User: The target is the CRISPR type III-B/RAMP module-associated protein Cmr5.

Target sequence: MVQNNLDYFCAEYGMEIAKCAKCKSDETTIQKSLGVLQEDGLFAFILYLESKNDACIKKEIAQLLNKVELTQNANEKNLRKNIQEITRNINDMFLAKDLIEKTLVYARYHAKALKDEEK

Starting minibinder: MIRRIMRRLGIPESDWPAIEAAPRDKVREGRAYQFLMFLVGEARWKYEASDAVAREVKEEIARNQ

Backbone model:
Amino acid sequence: MVQNNLDYFCAEYGMEIAKCAKCKSDETTIQKSLGVLQEDGLFAFILYLESKNDACIKKEIAQLLNKVELTQNANEKNLRKNIQEITRNINDMFLAKDLIEKTLVYARYHAKALKDEEK
Amino acid sequence: MIRRIMRRLGIPESDWPAIEAAPRDKVREGRAYQFLMFLVGEARWKYEASDAVAREVKEEIARNQ
């Protein structure tokens, strides 16, 4: 059954993040948040996103996590608490990290493609 | 080297199997450095590793890159 294809979900939510990235600073936020996740961890990642006052990435991440059932009723406002709860289970932590990482990679690719199409 | 790092960060041995299994694809892709840095970051929050220990471990990881 491919209904829970994780790669598909990451691509779908990555596309939605890219649609929100209307300017250079939004694209920079995607790239920098990916780096923070990769080198500083999930908690540092969510703190970075909160510092940017940009709800879109947080909203789509929360929806991704709900979709794959790592969270229930996560949203932009409670994402930090939900990420803290995920990290209590080490396997859930690694899954969340991998899914968010892939989603941000897709977001970068989609953002580049959308810019090319605006010509 | 990963077991020495996990011990220095105060990671309980009960979590070691999951941590040792997690980087399999990352090592194959040449991204072991990123995984080790991620692990240090998580240890600060999940296992309450001190700033001093985290800094020392990051320096060791960079030295052995």
């Amino acid at each position: 059954m491919v209904q829970n294809n994780l790669d598909y979900f990451c691509a779908e939510y990555g596309m939605e993040i890219a649609k929100c990235a209307k300017c250079k600073s939004d694209e920079t936020t995607i790239q920098k948040s990916l780096g923070v996740l990769q080198e500083d961890g999930l908690f540092a990642f969510i703190l970075y996103l909160e510092s940017k006052n940009d709800a879109c990435i947080k909203k789509e991440i929360a929806q991704l996590l709900n979709k794959v059932e790592l969270t229930q009723n996560a949203n932009e406002k409670n994402l930090r608490k939900n990420i803290q709860e995920i990290t209590r289970n080490i396997n859930d932590m690694f899954l969340a990290k991998d899914l968010i990482e892939k989603t941000l990679v897709y977001a970068r690719y989609h953002a580049k493609a959308l810019k090319d199409e605006e010509k | 080297m990963i077991r020495r790092i996990m011990r220095r960060l105060g990671i309980p041995e009960s979590d070691w199997p999951a941590i040792e299994a997690a980087p399999r694809d990352k090592v194959r892709e040449g991204r072991a450095y990123q995984f080790l840095m991620f692990l240090v970051g998580e240890a600060r929050w999940k296992y309450e590793a001190s700033d001093a220990v985290a800094r020392e471990v990051k320096e060791e990881i960079a030295r052995n890159q």

Reply: All structures and binding effects here are predicted by computation, not measured in a laboratory.

User: How does the mutant with K26T, F35I, F38L and E42V fare?

Reply: The binder's K26 forms a salt bridge with target E101, and its F35 rests on target F94. Its F38 packs against target G41, M93, F94 and K97, while its E42 hydrogen-bonds to the target's L42 backbone. The mutant comes out far behind the start in the prediction, with no reliable pose. Lost aromatic packing may contribute, but no mutation is isolated.

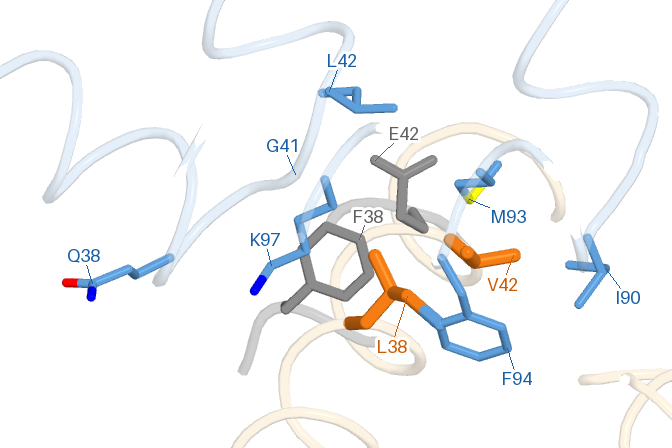
F38L and E42V near target G41, L42, M93 and F94, with old side chains gray, new ones orange and target residues blue. Throughout, dashed lines are the polar contacts of just the one model drawn; only those that persist from model to model count as bonds in the text.

User: What about D15N with F38A?

Reply: The binder's D15 touches target I90, and its F38 lies against the target's M93 and F94. The predicted loss is large, and placement becomes uncertain. Alanine probably leaves a gap where the ring sat, though D15N could also matter.

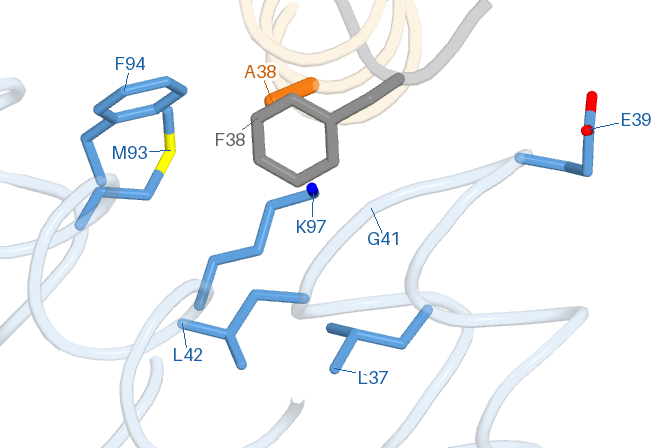
F38A beside target G41, M93, F94 and K97.

User: And K26M?

Reply: The binder's K26 pairs with target E101 but also sits near the positive K97. The prediction is essentially unchanged, so the start remains the running best. Methionine only grazes target K97, which binder R31 now approaches. Losing attraction and repulsion together may roughly cancel.

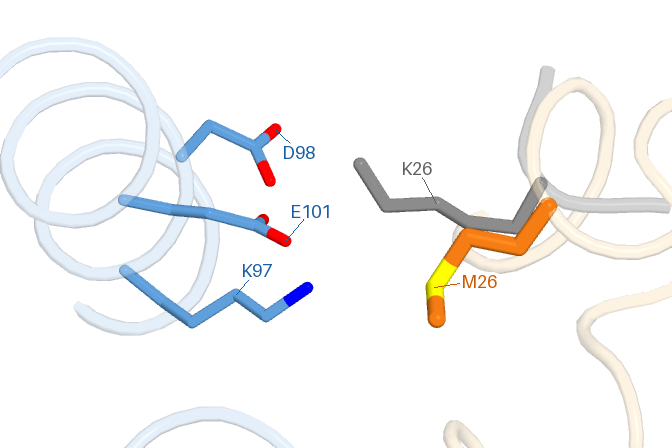
K26M near target K97, D98 and E101.

User: What do P23Y, K26H, V40A and K46R do together?

Reply: The binder's P23 and V40 have no lasting target contacts, its K26 pairs with target E101, and its K46 hydrogen-bonds to the target backbone at T87 and R88. The modelled interaction gets much stronger, making this the running best.

Binder H26 hydrogen-bonds to target K97, while R46 keeps the T87 bond and packs against target I90. Binder Y23 and A40 stay off the interface. The binder's E42 and K58 gain bonds to the target backbone at F43 and E39, respectively. Replacing a repelling lysine with a hydrogen-bond partner may help, but the credit cannot be divided.

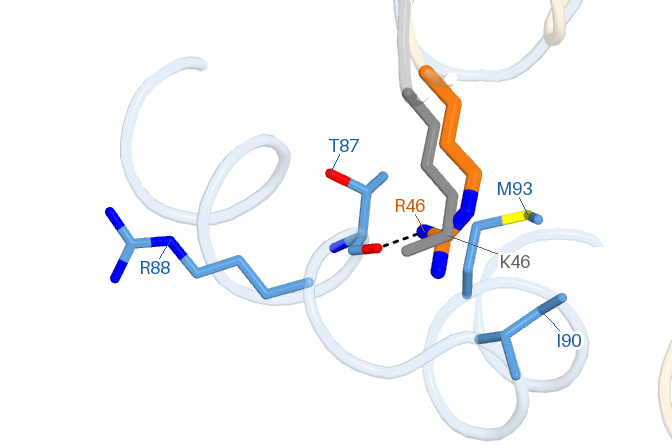
K46R among target T87, R88, I90 and M93.

User: How about A22V, F35L, E42P and Y47T?

Reply: The binder's A22 and F35 touch target F94, its E42 bonds to the target's L42 and F43 backbone, and its Y47 brushes target I90. The calculation strongly disfavors this mutant and finds no dependable pose. Proline cannot make glutamate's bonds and may distort the helix, although the other mutations could share the blame.

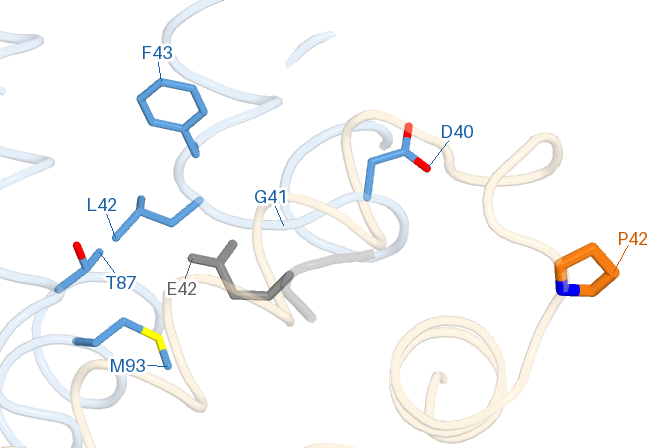
E42P, laid onto the running best's pose, near target G41, L42 and F43.

User: What happens with F38L alone?

Reply: The binder's F38 nestles among target G41, M93, F94 and K97. The result is a large predicted loss, with no settled binding position. Leucine is hydrophobic too, so this site seems to need the ring's size and flat shape.

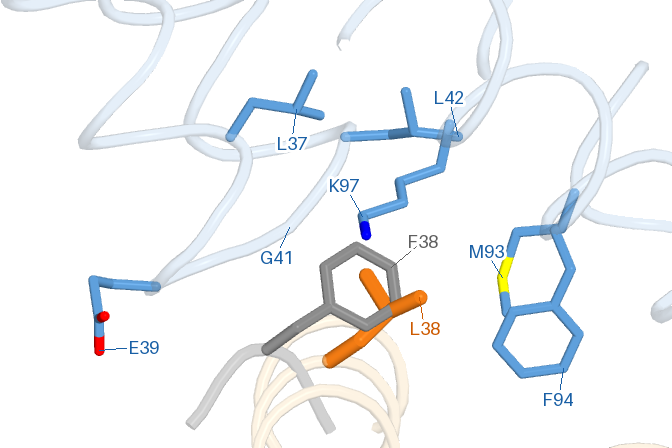
F38L beside target G41, M93, F94 and K97.

User: And M37S with G41P?

Reply: The binder's M37 packs against target E39, and the binder's G41 skims target D40. This pair falls far behind in the prediction and yields no trustworthy pose. Proline may bend the helix carrying F38 and E42, or serine may offer too little packing.

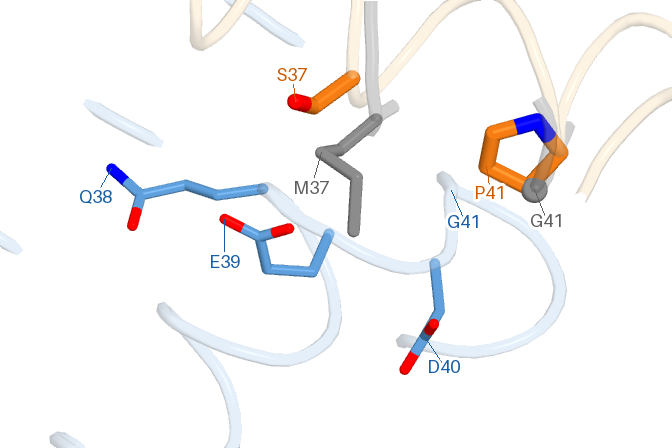
G41P and M37S near target Q38, E39 and D40.

User: What about R31N and Q34S?

Reply: The binder's R31 forms a salt bridge with target E101, close to K97, and its Q34 lies against target Q38. The modelled interaction gets much weaker, leaving the pose unresolved. The shorter side chains may fail to reach their partners, and asparagine lacks the charge.

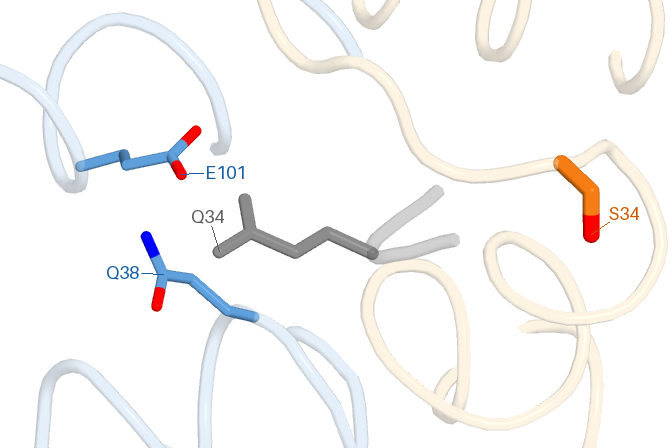
Q34S, laid onto the running best's pose, with target Q38 and E101.

User: What if R46K restores the original lysine?

Reply: The binder's R46 bonds to the target's T87 backbone and touches I90. Lysine comes out ahead in the prediction and joins the running best. It keeps the bond and packs against target M93 instead, as binder E42 now does too. The slimmer side chain may fit better, suggesting that the earlier gain came from P23Y, K26H or V40A.

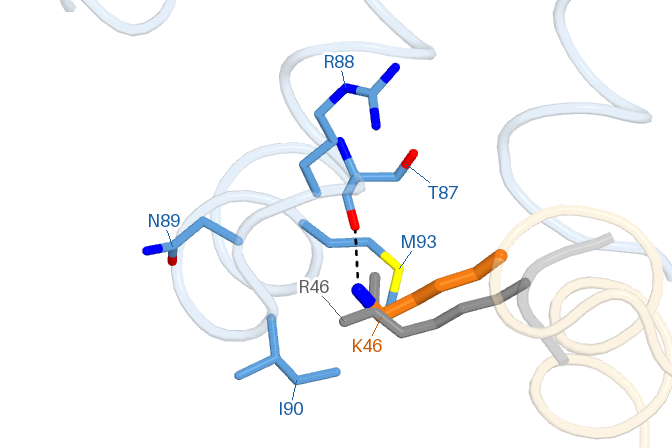
R46K near target T87, I90 and M93.

User: How does A22R do?

Reply: The binder's A22 sits against target F94. The calculation shows no clear preference, so alanine stays. Arginine keeps that packing and adds a salt bridge to target D98, but binder H26 loses its bond to target K97, possibly offsetting the benefit.

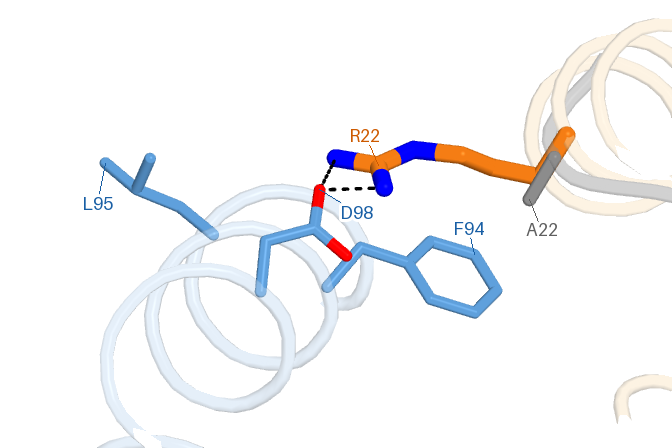
A22R beside target F94, L95 and D98.

User: And M37N with W45Y?

Reply: The binder's M37 touches target E39, and its W45 covers target F43 and L47. The pair brings a predicted gain, and both enter the running best. Binder N37 adds a hydrogen bond to target E39, while Y45 keeps only the F43 contact. Binder F38 also gains packing against target L37. An amide plausibly suits the acidic E39 better than methionine does, though neither mutation is tested alone.

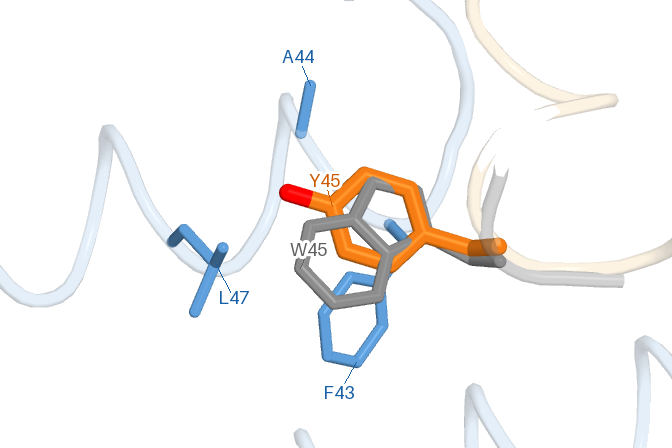
W45Y near target F43, A44 and L47.

User: What does F35R do?

Reply: The binder's F35 packs against target F94. Arginine is heavily disfavored by the calculation, and no convincing pose emerges. A charged group is probably a poor replacement for a ring on this hydrophobic patch.

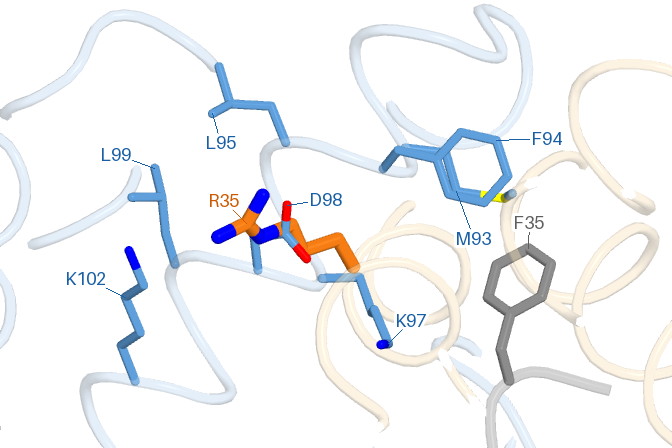
F35R, laid onto the running best's pose, near target F94, K97 and D98.

User: How about Y45Q and K46E?

Reply: The binder's Y45 rests on target F43, and its K46 bonds to the target's T87 backbone and touches M93. A large predicted loss follows, with the binder's position in doubt. Glutamine gives up the ring, and glutamate cannot donate a hydrogen bond to a backbone carbonyl, so either could be responsible.

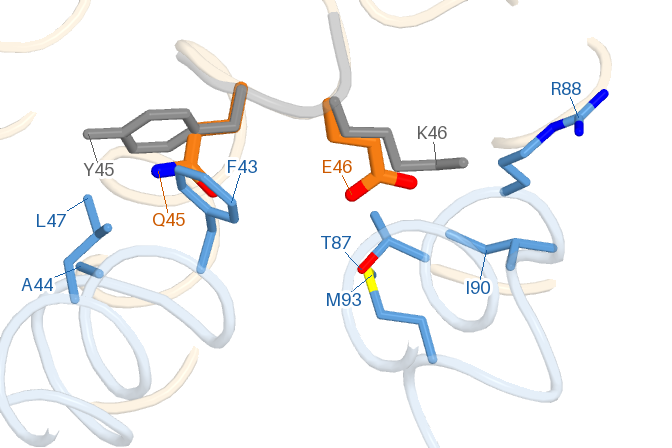
K46E and Y45Q, laid onto the running best's pose, near target F43, T87 and M93.

User: And Y45F?

Reply: The binder's Y45 meets target F43. The modelled interaction holds about level, and tyrosine stays. Phenylalanine makes the same contact, so the hydroxyl appears dispensable.

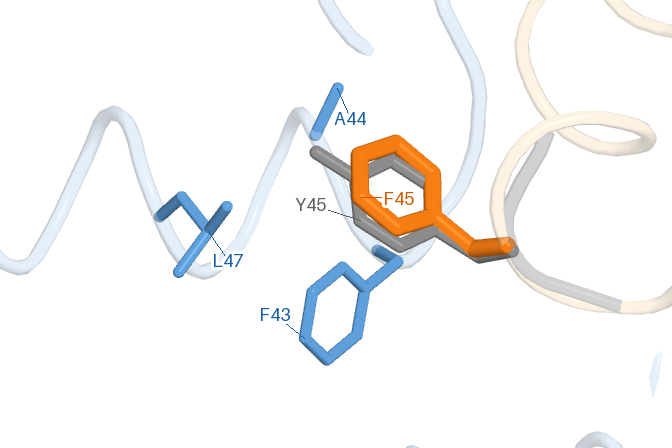
Y45F beside target F43, A44 and L47.

User: What about Y47E with K58A?

Reply: The binder's Y47 lightly touches target I90, while its K58 bonds to the target's E39 backbone and forms a salt bridge with D40. The mutant comes out well behind in the prediction. Neither new residue holds a target contact, and binder K46 loses its packing against target M93. Removing lysine from this acidic patch is a likely cause, though Y47E may contribute.

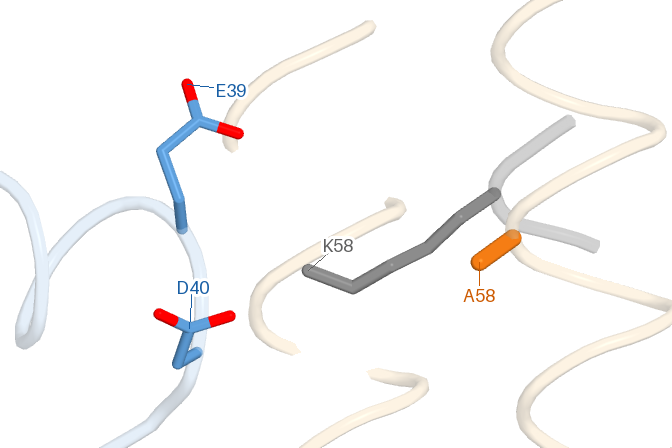
K58A near target E39 and D40.

User: How do Q34L, G41R, E42I and Y47L fare?

Reply: The binder's Q34 hydrogen-bonds to target Q38, and its E42 to the target's L42 and F43 backbone. Its G41 and Y47 just brush target D40 and I90, respectively. The modelled interaction weakens sharply, without a credible pose. Leucine and isoleucine cannot make those side-chain bonds, and arginine may crowd the space glycine leaves.

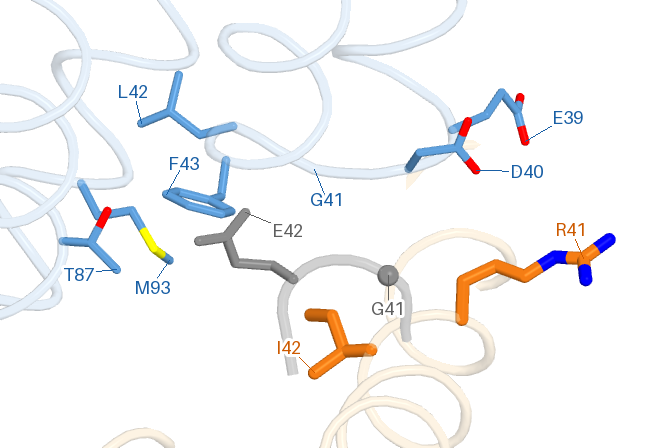
E42I and G41R, laid onto the running best's pose, near target D40, L42 and F43.

User: Which design is best overall, and what does this target want?

Reply: The best carries P23Y, K26H, M37N, V40A and W45Y, and comes out far ahead of the start in the prediction, with a confidently modelled interface.

Final sequence: MIRRIMRRLGIPESDWPAIEAAYRDHVREGRAYQFLNFLAGEARYKYEASDAVAREVKEEIARNQ

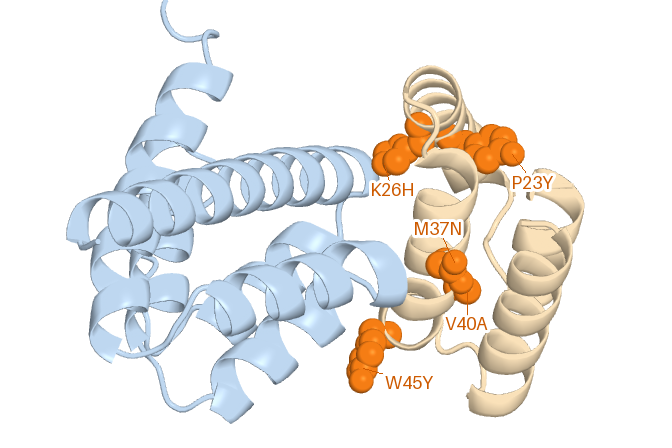
The final complex, with the target pale blue, the binder pale orange and side chains that differ from the start as orange spheres.

The predictions favor a hydrophobic center on target I90, M93 and F94. The binder's F35 and F38 have the clearest support from single mutations, with D15, A18, I19 and A22 packing alongside. Binder position 45 accepts tyrosine or phenylalanine against target F43, and lysine is favored over arginine at 46.

Around this center, the predictions favor matched polar partners, though the evidence comes mostly from combined mutations. Binder H26 meets target K97, R31 meets E101, Q34 meets Q38, N37 meets E39 and K58 meets D40, while binder E42 holds the target's L42 and F43 backbone.

They argue against shrinking the binder's F38, putting arginine at 35 and, less certainly, placing proline in the contact helix or removing those polar partners. An added salt bridge need not bring a predicted gain when another bond is lost.